# Tuning a minibinder against a RiboL-PSP-HEPN domain-containing protein

The site on this gammaproteobacterial target, a RiboL-PSP-HEPN domain-containing protein, is a helical surface where greasy side chains lie among serines and charged groups. Covering it poses a chemical problem: burying hydrocarbon is favorable, but stripping water from polar groups has a price.

The target sequence: MQNNLKFSSICSFLIKELDLYKTHVTKVELLLASEVETFNKELLVITEQMSDSDANGFKCYREDDFFDLSITFPLIQRKSELISAYTILENGLNKVCEIFEENIDNPIKLSDLSAYGIIDKSKKYLEKVAQINFPCGDGTAWVEIQLIQEIRNVFVHNEGVVKSGNKQLISYIGQSPFLELKPDFKVFIKQGFSYYCLQLFQEFFFSLFSEIDRSKKI

The starting 69-residue minibinder: MRFFLMYYAAFDNDSAKLNVSFGLAEIAIENADKSPETIKKKLILYIKSRGLEPDEFIALYDQYVKEEQ

Modelled complex:
């Protein structure tokens, strides 16, 4: 009963946190678009009184400002959103593992395991120690989450550059409506990727908590 | 947890109803020691405070209580 309340609390809280962040990233995209719109309106008003030649010259002087507002700043924001969303995923999985550590009679702890990344260690613990049917089969959210892990790692560890030998990640980016791989192998994040990732994480946690509930282990 | 998962499955594509469902989960957790009738009254009041009709939410709650017996 008490363990059921702990899982109930973390389940609703975690999915709510992801949902609030989906709302947040949507509002940020509106603000970013508004900044570009305001810039264009102000530029039109200023140049309205100019000759065509002077207007074009003025616009050329403002090209770097337009690029920052329309390209650079959105990319910075979307990268930060991905890293933060991924941290929510990591922390959510750790909290689930901690509840099991407190409540199962098994001396093996999450910290005793080794794996590629934090979410992989959590999966290993839940499958092998907590004996949960982890939702990781083909076509599940987890398969795509592992690709998102690779994208986050590229930004954190390799300045956004995908290694040319990583054919699976290159293919994923090429198939995504939310990502673009530039000729220099830099990853650009389009509008909607942050929201998509957060939705995918919600779907994953719904599946995970459904499996925990079905298992009746706690 | 089964309480919240039920509402999430029903309302995950309706933002207003999903937001209410988070509040319902909190109420159920805070009042886990209370009778189903006491909890139900609190859910109705909360749903109304959010500007929604309780009927759909309470139908699911009544089913949940029945299945838990």

All structures and binding outcomes here were predicted by a model, not measured. Each design was made from the best design so far and compared with it.

## Y8F

Y8, in the binder's first helix, rested against target I15 and F206. Computed against the starting design, Y8F was negative for binding. The model found no reliable pose. Phenylalanine lacks only tyrosine's hydroxyl, which suggests that this group mattered.

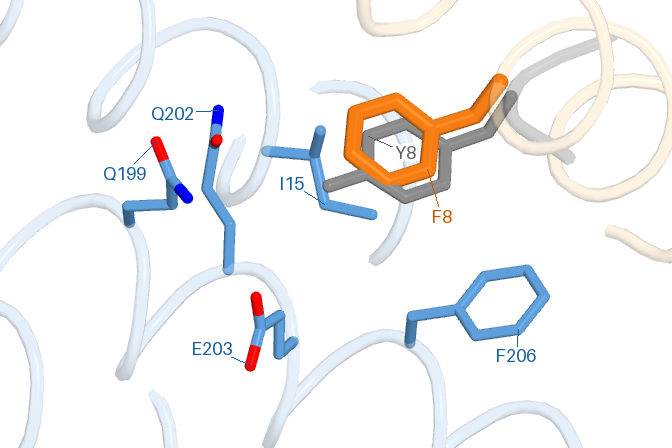
Y8F near target I15, E203 and F206, with the old side chain gray, the new one orange and target residues blue. Here and below, any dashes link polar atoms that lie close in one sampled model; the text follows the consensus of the predictions, so the two can differ.

## Y8V

Valine replaced the same ring beside target I15 and F206. The prediction was that this binder may well bind less avidly. Its placement was again uncertain, but a short, branched side chain plausibly could not match tyrosine's reach.

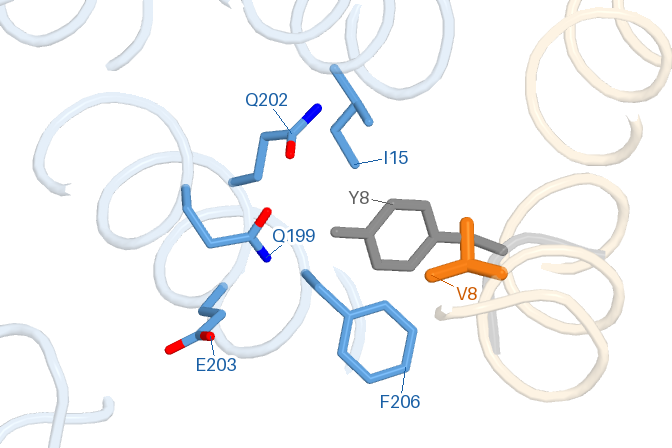
Y8V laid onto the earlier design's pose, near target I15, E203 and F206.

## D12R

Binder D12, in a loop, had no lasting contact with the target. With D12R, the binder ranked far above the starting design in predicted binding, and the mutation was carried forward. R12 formed a salt bridge with target E203, and binder Y8 gained a hydrogen bond to the same glutamate. Replacing a negative charge with a long, positive side chain probably suited this acidic spot.

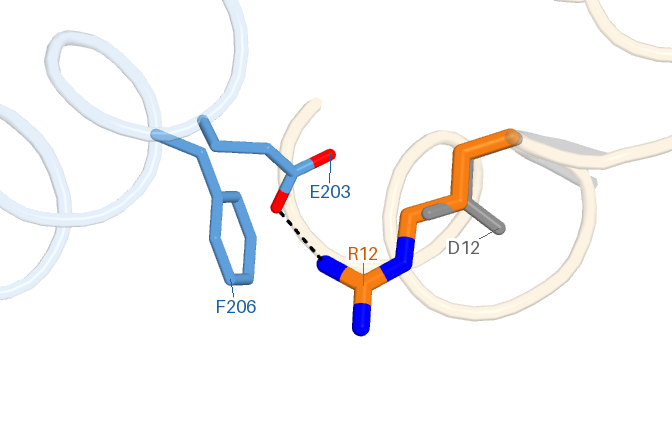
D12R beside target E203 and F206.

## A32P and K42L

Binder A32, in a loop, grazed target L5, while K42 in the third helix had no regular partner on the target. Modeled together, the mutations appeared to enhance binding, and both were kept. Neither new residue made steady target contact in this model, although binder Y8 now also leaned on target E203. The contacts did not clearly explain the gain or assign it to either mutation.

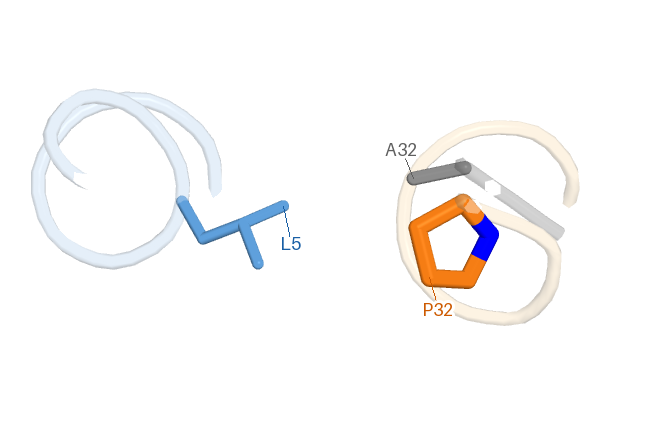
A32P near target L5.

## Y7L

Y7 sat in the binder's first helix without engaging the target. Once Y7L was made, the predicted interaction was strengthened, and this became the best design so far. L7 also stayed off the interface, but binder L5 gained contact with target D213. The effect may have been indirect, through how the helix settled.

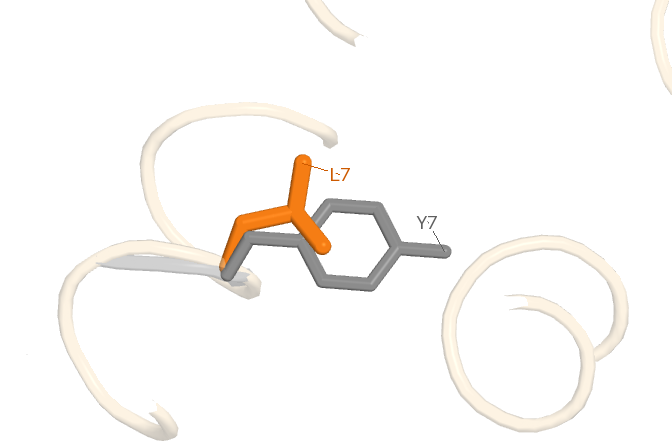
Y7L, with no target residue close enough to draw.

## Y8M

By now, binder Y8 touched target I15, Q202, E203 and F206, hydrogen bonding to Q202 and E203. Computed against the best design so far, Y8M was negative for binding. Methionine still reached I15, Q202 and F206 but made no hydrogen bonds, and binder A9 lost target F206. Greasy bulk alone seemed insufficient here.

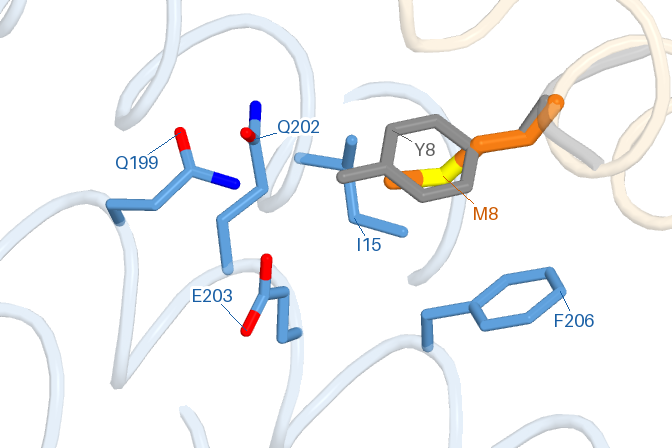
Y8M among target I15, Q202, E203 and F206.

## R12K and Y61L

Binder R12 paired with target E203 and now lay against F206, while Y61 in the fourth helix made no steady target contact. With both mutations, the model suggested, the binder may well hold the target less tightly. K12 kept the salt bridge but lost F206, and binder P32 lost a contact with target L5 seen in the best design so far. Arginine's flat end may offer packing as well as charge, though Y61L could share the blame.

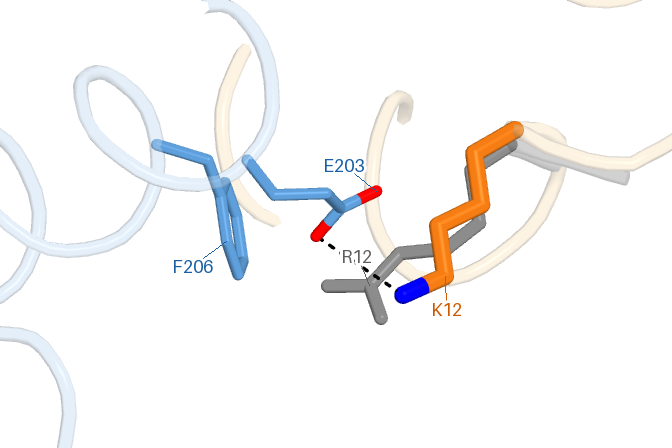
R12K beside target E203 and F206.

## L5I and E68K

Binder L5, in the first helix, nestled against target C11, F206, F209 and D213. E68, in the binder's fourth helix, had no steady partner. With L5I and E68K, the binder likely ranked below the best design so far in predicted binding. I5 retained only D213, and K68 remained unengaged. Branching nearer the backbone may have spoiled the hydrophobic fit, but L5I was not tested alone.

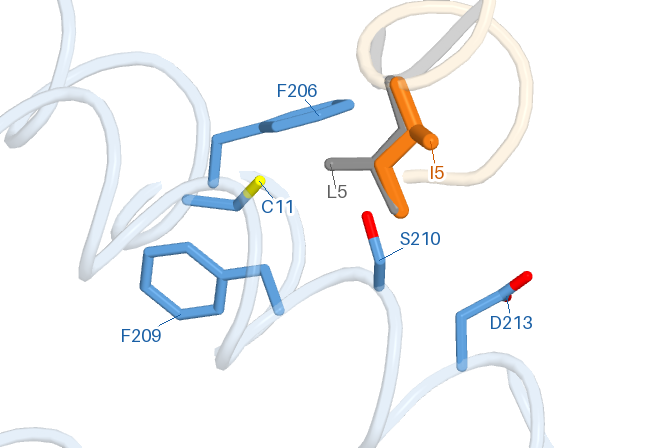
L5I among target C11, F206, F209 and D213.

## F4S

F4, in the binder's first helix, covered target C11, S12 and I15. When F4S was modeled, it appeared to impair binding severely. No dependable pose emerged, but a small polar serine would presumably leave that patch uncovered.

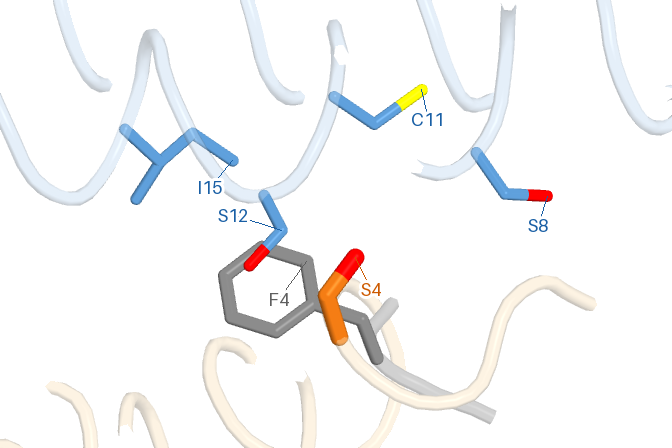
F4S near target S8, C11, S12 and I15.

## E68T

E68, near the binder's C-terminus, had no persistent target contact. Once E68T was made, the predicted interaction was about the same. Threonine found no partner either, and the mutation was not kept.

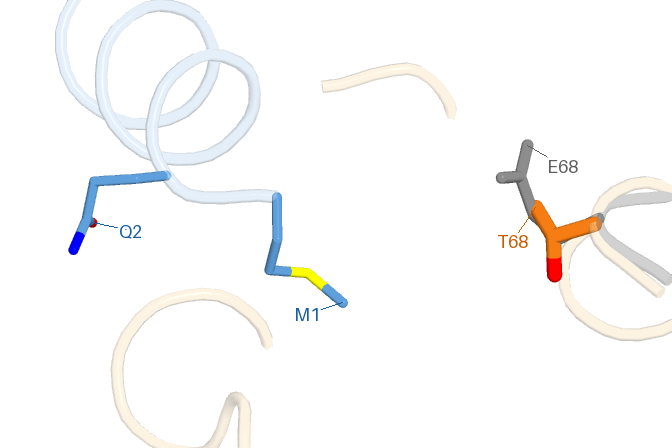
E68T with target M1 and Q2.

## Y8W and F22Q

Binder Y8 spanned target I15, Q202, E203 and F206, while F22 in the second helix lay across target I15, K16 and D19. The computed effect of the pair was strongly negative for binding, and the model could not place the binder with confidence. Tryptophan may have been too bulky, glutamine too polar, or both.

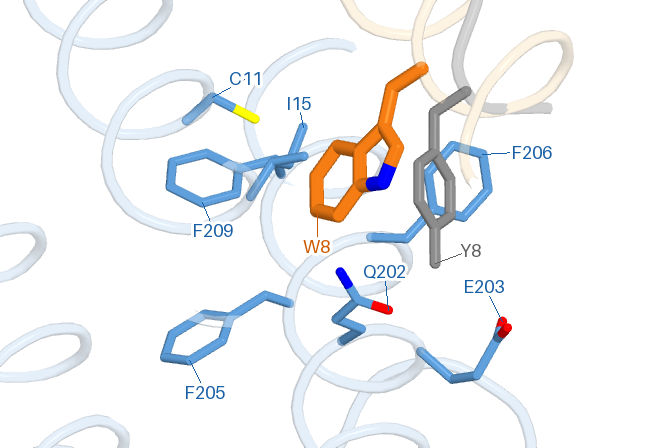
Y8W among target C11, I15, Q202, E203, F206 and F209.

## Y8F and F22L

The same two binder rings, which shared target I15, were changed more conservatively. With Y8F and F22L, the binder was predicted to bind far less avidly. F8 kept target I15, Q202 and F206 but lost the hydrogen bonds. L22 touched target S12 and K16, giving up I15 and D19. Elsewhere, binder L18 picked up target D19, while binder M1 and P32 lost target I212 and L5, respectively. Y8F had already hurt alone in the starting design, and losing the F22 ring may have added to the cost.

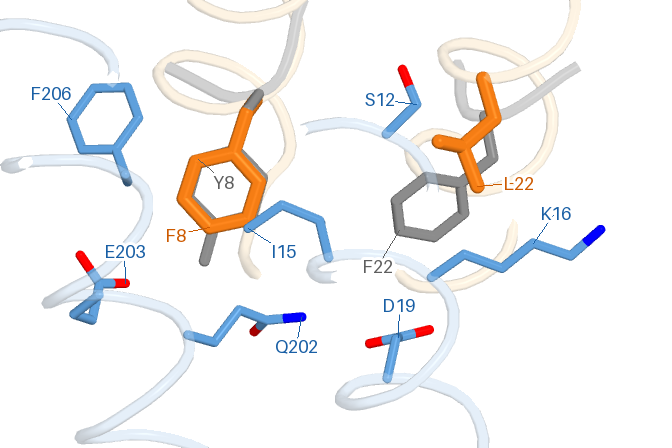
Y8F and F22L with target S12, I15, K16, D19, Q202, E203 and F206.

## I29A and K34E

Binder I29, in the second helix, sat against target S8 and S9, while binder loop residue K34 had no stable target contact. With I29A and K34E, the binder likely ranked far below the best design so far in modeled binding. A29 only brushed target L5, and binder P32 lost its contact there. Lost packing was a plausible cause, though the charge reversal could also have contributed.

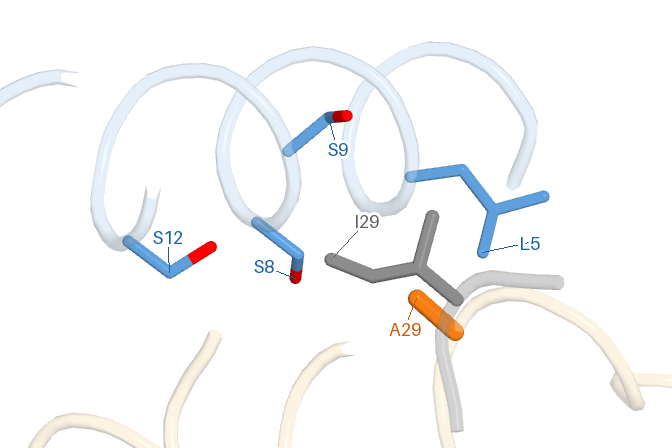
I29A near target L5, S8, S9 and S12.

## M1I

Binder M1, ahead of the first helix, reached target F7, S8, C11, F209, I212 and D213, with a backbone hydrogen bond to S8. In the model, M1I appeared to impair binding. Isoleucine preserved everything except the I212 contact, suggesting that methionine's length and flexibility were useful.

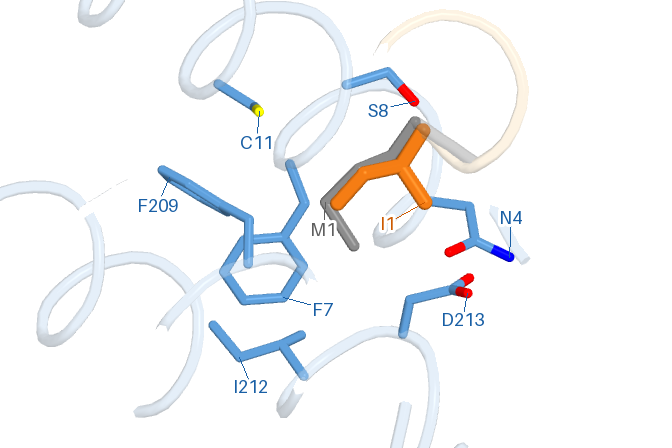
M1I among target F7, S8, C11, F209, I212 and D213.

## F4Q and F22Y

Binder F4 covered target C11, S12 and I15, and binder F22 met target I15, K16 and D19. Once both mutations were made, the predicted interaction was badly undermined. Q4 left its patch for target S8, hydrogen bonding to its backbone. Y22 kept its contacts and added a hydrogen bond to D19. Binder L5 lost target D213, and binder P32 lost target L5. As with F4S, uncovering the hydrophobic patch may have been costly, although the effect of F22Y was not isolated.

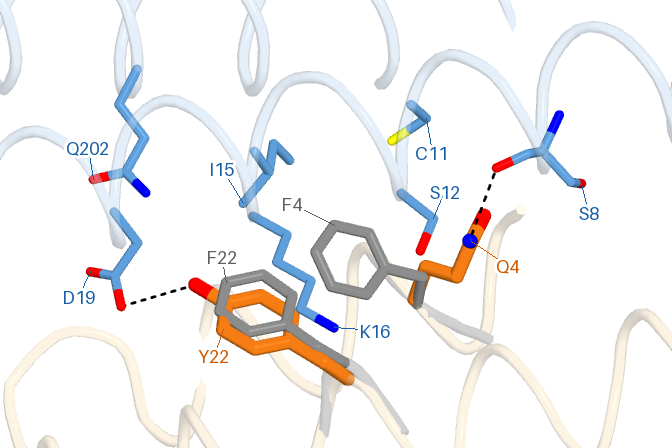
F4Q and F22Y with target S8, C11, S12, I15, K16 and D19.

## E68L

Leucine replaced binder E68, which had no steady hold on the target. Computed against the best design so far, E68L was essentially flat for binding and was not kept. L68 made no lasting contact, consistent with a position outside the interface.

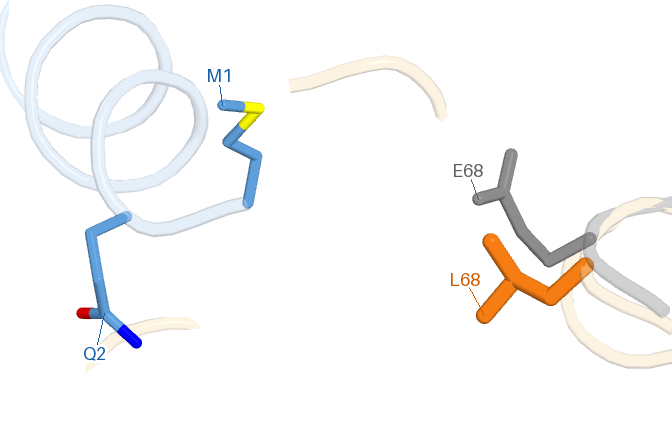
E68L with target M1 and Q2.

## What this target wants from a binder

The best design overall carried Y7L, D12R, A32P and K42L, and ranked far above the start in predicted binding, with a confidently modeled interface.

Its sequence: MRFFLMLYAAFRNDSAKLNVSFGLAEIAIENPDKSPETIKKLLILYIKSRGLEPDEFIALYDQYVKEEQ

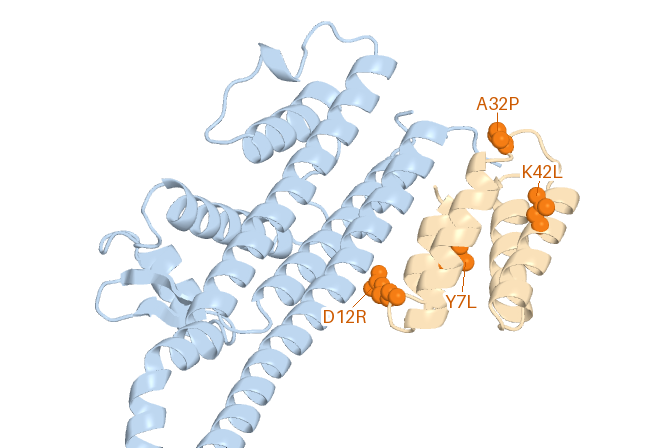
The final complex, with the target pale blue, the binder pale orange and side chains that differ from the start as orange spheres.

The predictions favored a closely fitted hydrophobic center: a long, flexible binder M1 reaching target I212, an aromatic F4 over target C11 and I15, and leucine at binder position 5 against target F206 and F209, with binder A9 also meeting F206. From the second helix, F22 covered target I15, K16 and D19, and I29 covered target S8 and S9. Support for positions 5, 22 and 29 came only from paired mutations.

At the polar edge, the predictions favored side chains that both pack and bond: tyrosine at binder position 8, hydrogen bonding to target Q202 and E203, and arginine at 12, pairing with E203 while resting on F206. Binder L7 and the P32/L42 pair helped for less obvious reasons, and position 68 tolerated threonine or leucine.

The predictions argued against an aspartate facing target E203, removing the Y8 hydroxyl, and making the hydrophobic anchors smaller, polar or branched near the backbone.